Mutations in a minibinder against Thalassotalea NapF

The starting design is a helical minibinder of 79 residues, and the predictions find no settled way for it to sit on its target, the ferredoxin-type protein NapF from Thalassotalea.

Target sequence, possibly a single domain of the protein: MATLRHVDLSRRRFLRVQARQAVTHFRLPWSISEQHFVSHCTQCQQCLDVCETNIIELDSDGLPYLNFSKNECTFCGACFDKCPEPLFRDKSEPAFFGQLNIKTSCLAQQQIFCQSCADSCDQQAIRFAYKQAVPTPEIDQQACNQCGACISVCPNQSTELINTENIDLNRRSRL

Starting design: GEEEKMIEKMKKALELLKEYVKEKGTRDTKRVVKSIERMIEEPGFEKLVKNLGEYYIENRVVYHFKDEELLEEVKKILQ

Predicted complex (target, then binder):
Amino acid sequence: MATLRHVDLSRRRFLRVQARQAVTHFRLPWSISEQHFVSHCTQCQQCLDVCETNIIELDSDGLPYLNFSKNECTFCGACFDKCPEPLFRDKSEPAFFGQLNIKTSCLAQQQIFCQSCADSCDQQAIRFAYKQAVPTPEIDQQACNQCGACISVCPNQSTELINTENIDLNRRSRL
Amino acid sequence: GEEEKMIEKMKKALELLKEYVKEKGTRDTKRVVKSIERMIEEPGFEKLVKNLGEYYIENRVVYHFKDEELLEEVKKILQ
Repeated sequence: MATLRHVDLSRRRFLRVQARQAVTHFRLPWSISEQHFVSHCTQCQQCLDVCETNIIELDSDGLPYLNFSKNECTFCGACFDKCPEPLFRDKSEPAFFGQLNIKTSCLAQQQIFCQSCADSCDQQAIRFAYKQAVPTPEIDQQACNQCGACISVCPNQSTELINTENIDLNRRSRL
Repeated sequence: GEEEKMIEKMKKALELLKEYVKEKGTRDTKRVVKSIERMIEEPGFEKLVKNLGEYYIENRVVYHFKDEELLEEVKKILQ
């Protein structure tokens, strides 16, 4: 009878953490990194009071994150300006490390007419080109500023921002 | 052709919506007006009109403007 060797659980936890972070989790705009944010945020909650669109919520550890389900980030910088801790990159940099994704549950991809995401996009990053009887969305990731406006307007909750920080973090040490 | 006639009706409806959002517009409805304008100007729009039919603008008014009187005016223009 053969016994199985102990599997290295640290590798499995790493892969699971990456998948969860890529799905929904964003800290304040211009945050340096997840690790830096967790290490230096004092949980003072002052950022919640100043968010003009009220998208800052607390996770289970009491740390602020952005919930795009009801509204967008306007990039006003109020949370950045109010925070007393050195959590942030320069405001001239992209606010988030992310990628916009439209899931297969999209009504238009199921041939039900809908263009709500493009309707909300001030950057014109979502185009509905004529390639089928019901036009389907195409994303210009370079035009997208990752404001999240297209998320709350989606009637079938098919738009999401995916956090790509772990990929970018592996590359950021280059000079 | 029928497509060109529908496009002209859609342009008239767009002008009504533009006037509406000047007084009663929200961030959402102003965005929708810009989206309709961009759609009408999209290369190949005549093919989209054929597939979308006359209800394209009506559906956006229903979902975003939520104004029954406006919807009835839009319907009259698009008939």

All structures and binding effects here are computed estimates that only experiments could confirm. Each variant is made from and compared with the working design, the best sequence up to that point.

Variant 1. The R27N, S35Q, L52A variant shows poorer predicted binding than the starting design. Binder helix 2 loses a positive charge and gains a longer polar side chain, while helix 3 loses hydrophobic bulk. Neither sequence docks reliably, so contacts cannot explain the difference.

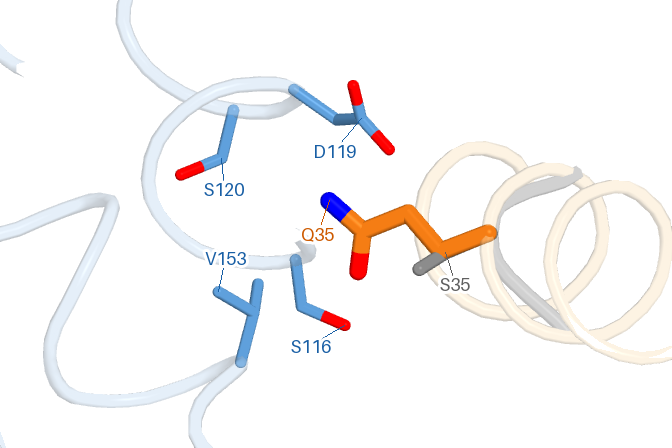
Overlay of S35Q near target S116, D119, S120 and V153, with the old side chain in gray, the new one in orange and target residues in blue. Only one of the repeated predictions is pictured each time, with dashes for its possible hydrogen bonds; only those that persist from model to model count as bonds in the text.

Variant 2. Computed binding after N51E, Y55Q and V62K is worse than that of the working design. An acid enters binder helix 3, and helix 4 trades an aromatic ring and a small hydrophobic group for an amide and an amine. The placement remains uncertain, and no single mutation can be blamed.

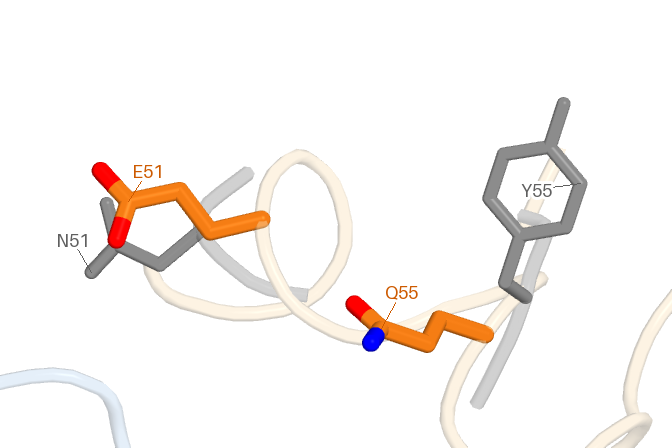
Overlay of N51E and Y55Q, with no target residue near enough to draw.

Variant 3. The H64K variant looks, in the model, like a worse binder than the working design. A flexible, positively charged side chain replaces the imidazole on binder helix 4. With no dependable complex before or after, the cause stays open.

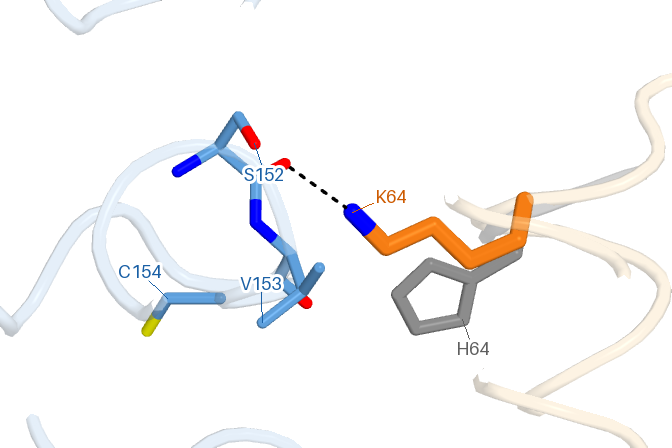
Overlay of H64K near target S152, V153 and C154.

Variant 4. Carrying S35Y, N51L and R60N, the binder is predicted to be weaker than the working design. The mutations add a ring to helix 2, make helix 3 more hydrophobic and remove a positive charge from helix 4. Again there are no trustworthy contacts to interpret, and the starting sequence stays in place.

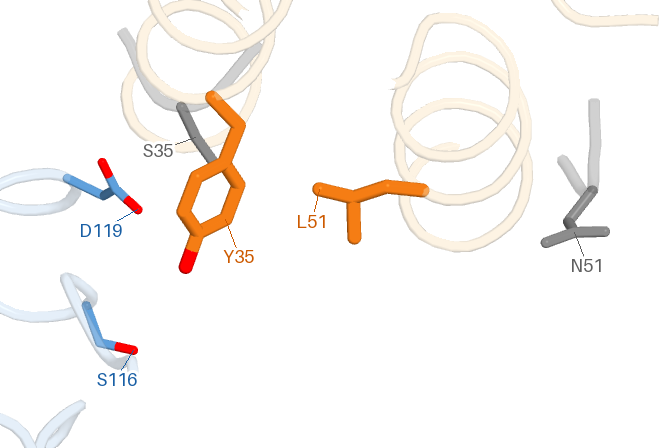
Overlay of S35Y and N51L, with target S116 and D119.

Variant 5. The computed affinity with M39K exceeds that of the working design. The binder now takes up a defined position, in which K39 on helix 2 only grazes target Q115 and Y130. Such light contact hardly explains the gain, though lysine may suit a partly polar interface edge better than methionine does. M39K is carried forward.

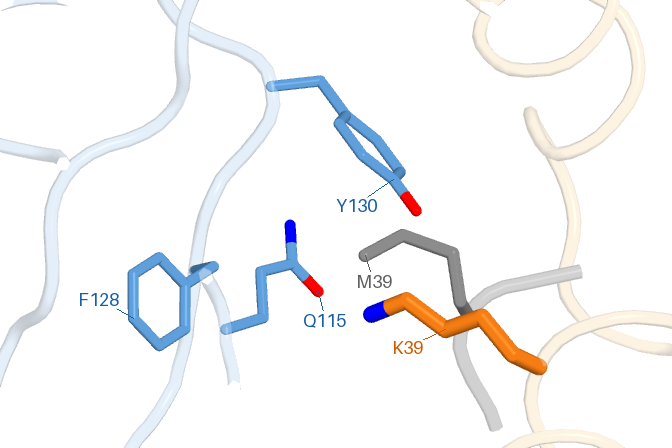
M39K beside target Q115, F128 and Y130.

Variant 6. For binding to the target, D28S is predicted to be very harmful. Binder D28, on helix 2, only brushes target S120 and V153, yet with serine there the binder has no clear placement. The contacts do not account for so large a loss; the aspartate might instead help stabilize its own helix.

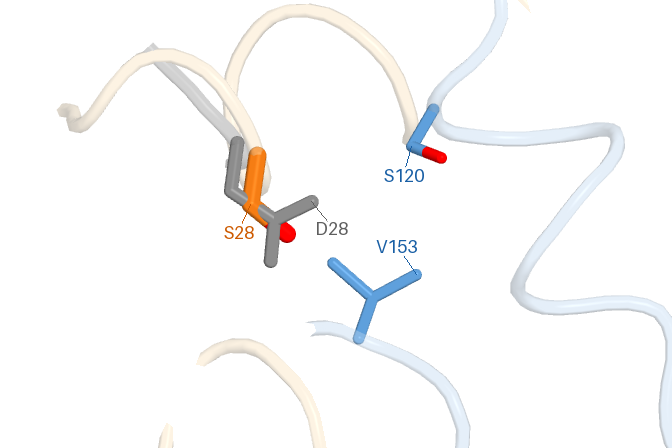
Overlay of D28S near target S120 and V153.

Variant 7. The R31E, Y55F, Y56F variant shows far poorer predicted binding and no longer docks reliably. In the working design, R31 on helix 2 forms salt bridges with target E72 and D122 and a hydrogen bond to the backbone of target S120. Both helix 4 tyrosines rest against target F113. A glutamate facing two acids is the likeliest cause, since the other mutations only remove hydroxyls, but it is not tested alone.

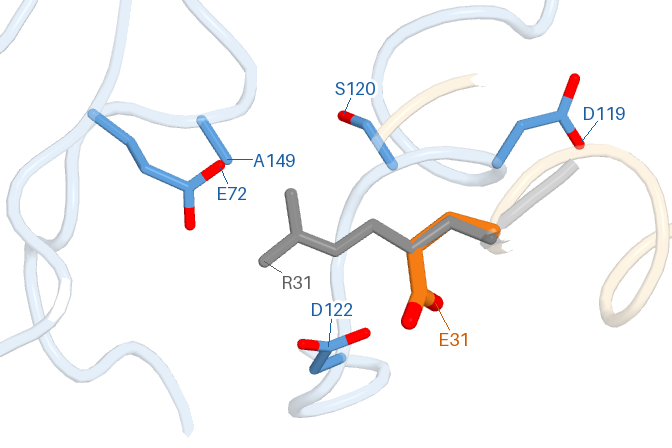
Overlay of R31E among target E72, D119, S120 and D122.

Variant 8. Modelled binding after R38V is much worse than that of the working design. Binder R38 reaches from helix 2 to lie against target Q124, whereas the valine variant finds no settled position. A short, branched side chain probably cannot span that gap, and it is also less favorable in a helix.

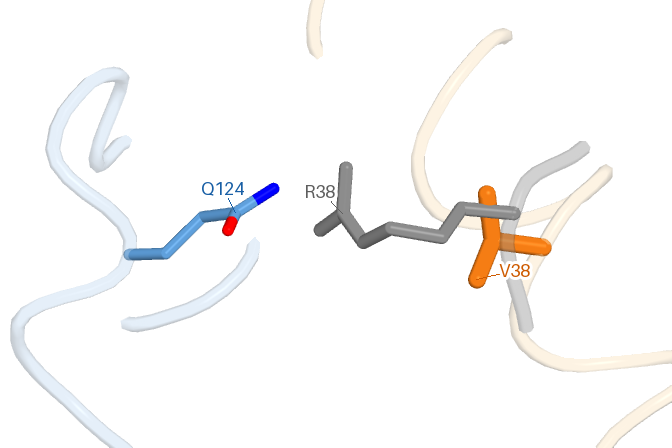
R38V next to target Q124.

Variant 9. The G44F variant looks like a far worse binder in the prediction, and its placement becomes uncertain. Binder G44 lies in the loop between helices 2 and 3 and makes no lasting target contact. The cause may therefore be internal, as glycine allows backbone turns that other residues resist.

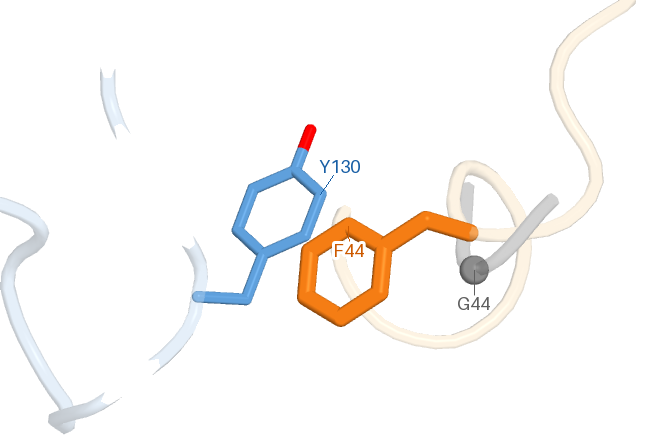
Overlay of G44F, with target Y130.

Variant 10. Carrying G44D, the binder is expected to be weaker than the working design. The loss is smaller than with phenylalanine, but the docking is again unresolved. That two such different side chains both fare worse suggests the loop depends on glycine's small size or flexibility.

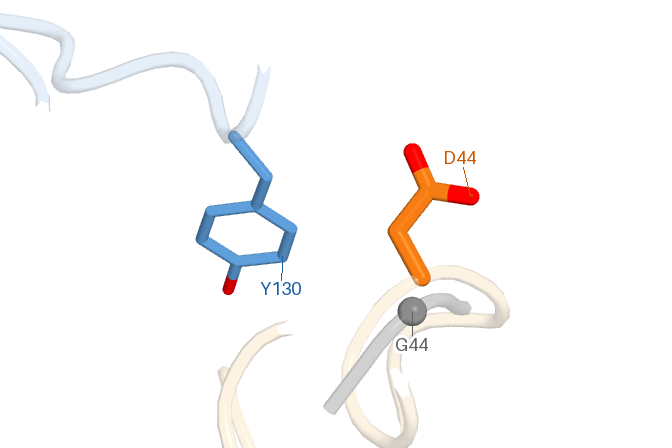
G44D, with target Y130.

Variant 11. The predicted affinity with Y55Q exceeds that of the working design. The glutamine on binder helix 4 leans on target F113, as the tyrosine does. Nearby, binder N59 gains a hydrogen bond to the F113 backbone and binder Y63 gains contact with target C114, so the smaller residue may let the helix seat better. The same mutation is part of the losing variant 2, with other partners and without K39. Here it is kept.

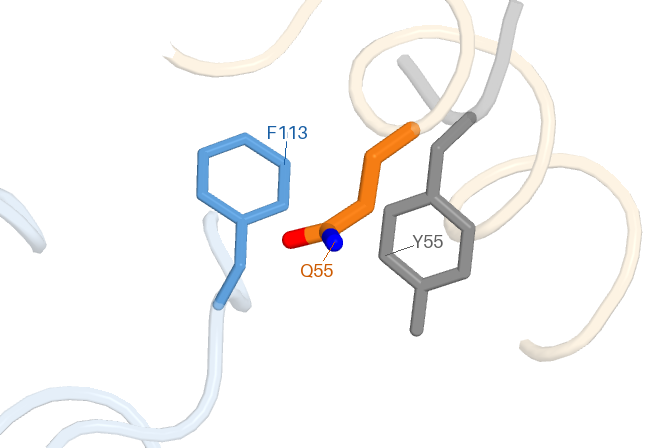
Y55Q beside target F113.

Variant 12. Together, K39V, R60H and Y63V are very harmful to computed binding, leaving no dependable complex. In the working design, R60 on helix 4 hydrogen bonds to target Q115 and forms a salt bridge with target D119. Binder Y63 lies against target C114 and P155, and binder K39 skims target Y130. Histidine is shorter than arginine and mostly neutral, and valine covers much less surface than tyrosine, so both charge pairing and packing probably suffer. The three effects cannot be separated.

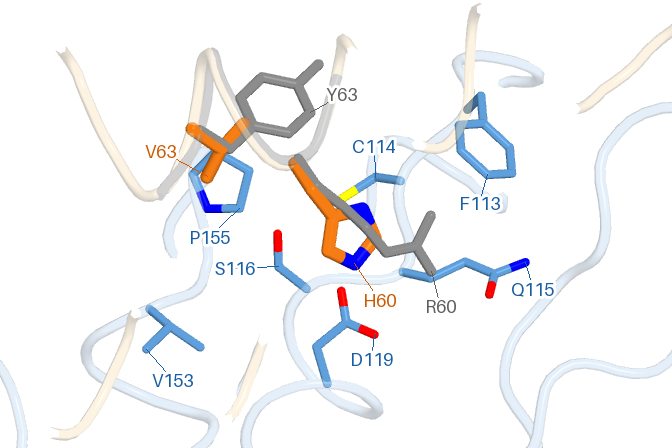
Overlay of Y63V and R60H near target F113, C114, Q115, D119 and P155.

Variant 13. The H64N variant shows better predicted binding. Asparagine keeps the hydrogen bond from binder helix 4 to target S116 but gives up histidine's contact with target V153. Binder D28 now meets V153, and binder V32 meets target D119, although D28 also comes close to the like-charged target E72. The compact amide may allow a closer fit that outweighs this repulsion. H64N joins the working design.

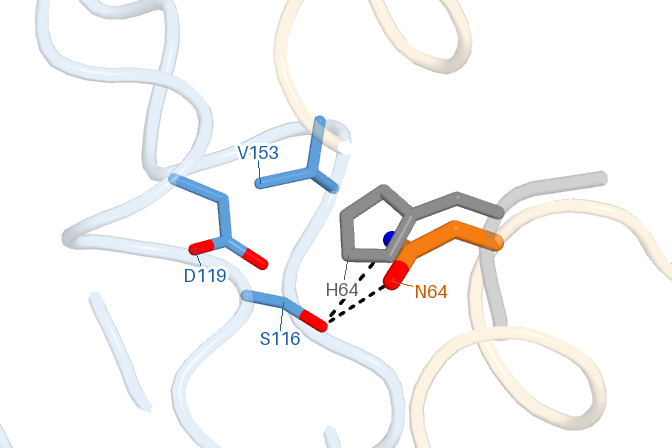
H64N near target S116, D119 and V153.

Variant 14. Computed binding after L48M, N51E and Y56F is better than that of the working design. On binder helix 3, M48 takes over leucine's contact with target Y130, and E51 just reaches target A133, where asparagine has no steady partner. On helix 4, F56 touches target F113 more lightly than tyrosine does, and the contact between binder V32 and target D119 disappears. These shifts do not explain the gain or single out a mutation. All three are carried forward.

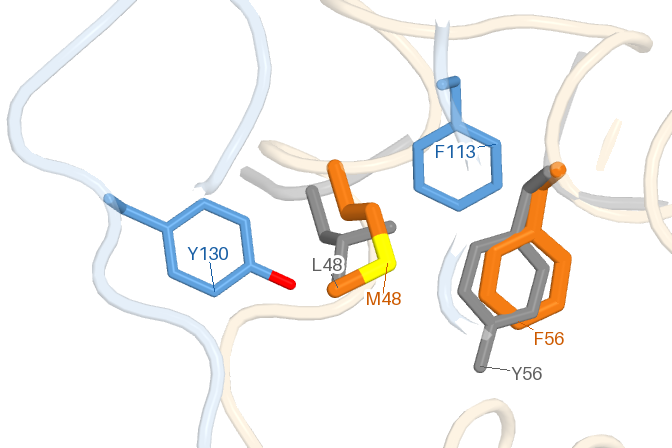
L48M and Y56F, with target F113 and Y130.

Variant 15. The E51Y variant looks, as modelled, like a worse binder than the working design. Tyrosine on binder helix 3 presses against target A133, which glutamate only grazes, so added contact alone is no guide here. A largely exposed position may be better served by a charged side chain.

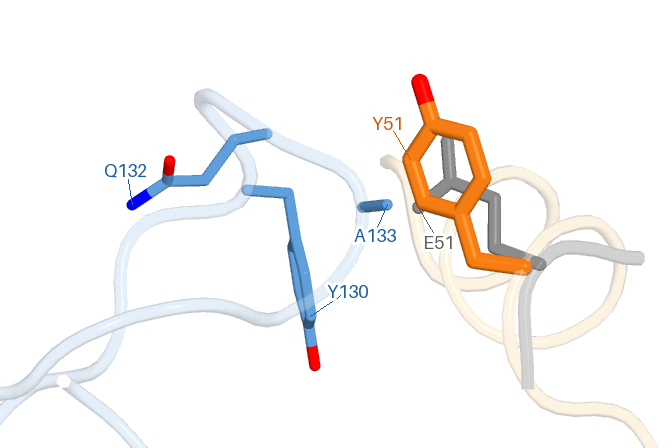
E51Y near target Y130, Q132 and A133.

Variant 16. Carrying R27E and K39S on helix 2, the binder is predicted to be far weaker and loses its defined position. Binder R27 forms a salt bridge with target E72, while binder K39 makes only glancing contact with target Q115. Reversing the charge at 27 probably turns attraction into repulsion, but variant 5 suggests that losing the lysine could matter too.

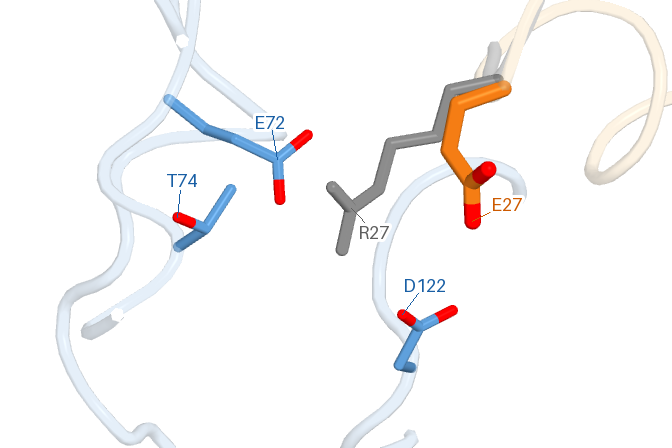
Overlay of R27E near target E72, T74 and D122.

Variant 17. The modelled affinity with L52M and N59M exceeds that of the working design. M52 on binder helix 3 keeps leucine's contact with target F113 and extends to target V134. M59 on helix 4 stays against F113 but gives up asparagine's hydrogen bond to its backbone, which binder Y63 now bonds to instead. Binder M48 also reaches F113, and binder K47 settles against target Y130. Flexible methionines plausibly fit this hydrophobic patch more closely. The pair is kept, with the credit undivided.

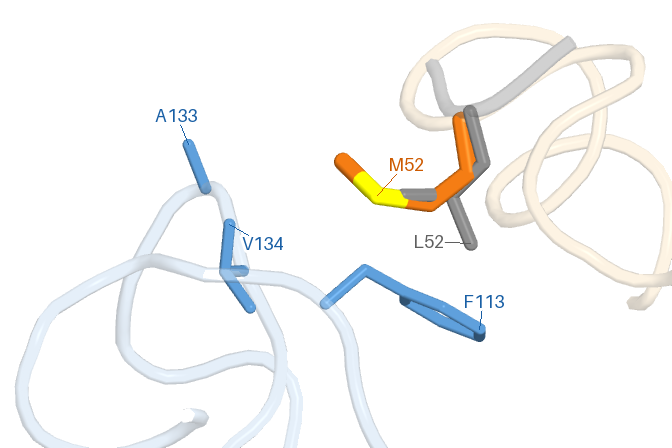
L52M beside target F113, A133 and V134.

Variant 18. For predicted binding, the combination of R31K, K39L and K47R is very harmful, and no reliable placement remains. In the working design, R31 bridges target E72 and D122 and bonds to the target S120 backbone. Binder K39 brushes target Q115 and D119, and K47 on helix 3 rests on target Y130. Lysine at 31 keeps the charge but may not serve several partners as arginine's broad guanidinium can. Leucine also makes position 39 hydrophobic again, so the cause is not isolated.

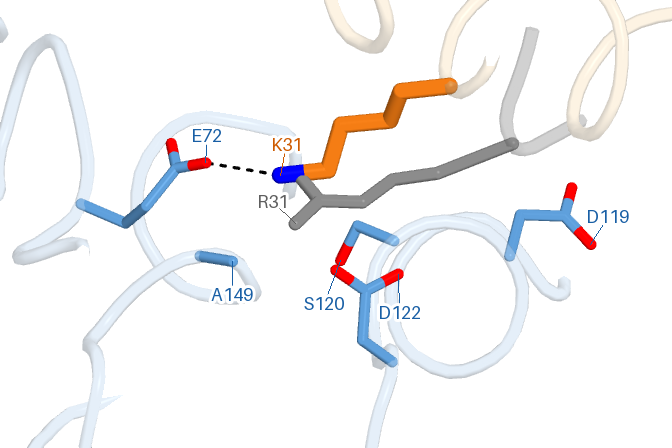
R31K among target E72, D119, S120 and D122.

The best design overall is variant 17, which is predicted to bind far better than the start. It carries M39K, L48M, N51E, L52M, Y55Q, Y56F, N59M and H64N.

Final design: GEEEKMIEKMKKALELLKEYVKEKGTRDTKRVVKSIERKIEEPGFEKMVKEMGEQFIEMRVVYNFKDEELLEEVKKILQ

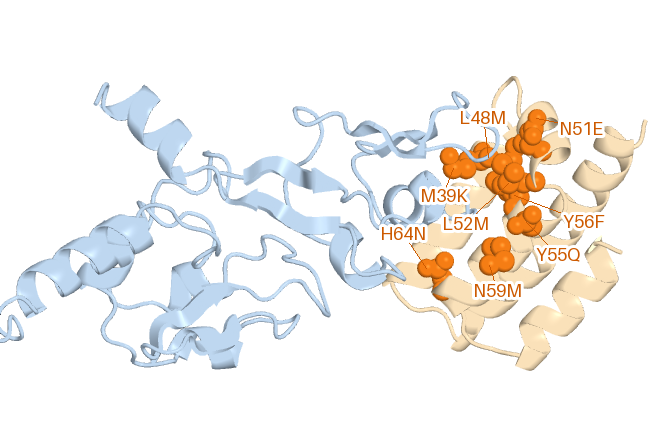
The whole final complex, with the target in pale blue, the binder in pale orange and side chains that differ from the start as orange spheres.

The predictions favor a binder that meets this target's acids with arginines: R27 at target E72, R31 between target E72 and D122, and R60 at target D119 and Q115. Binder S35 adds a hydrogen bond to D119, and the long R38 lies against target Q124. Lysine is preferred at binder position 39 despite its light contact.

Around target F113, Y130 and V134, the predictions favor flexible hydrophobic side chains, with methionines at binder positions 48, 52 and 59, flanked by K47. Binder Y63 supplies a ring against target L107, C114 and P155 and a hydrogen bond to the F113 backbone. Amides do better than the original rings at binder positions 55 and 64.

The single mutations argue against replacing binder G44, shortening R38 to valine or D28 to serine, and putting tyrosine at 51. Acids at binder positions 27 or 31, lysine at 31 and smaller residues at 60 and 63 also look best avoided, though that evidence comes only from combined mutations.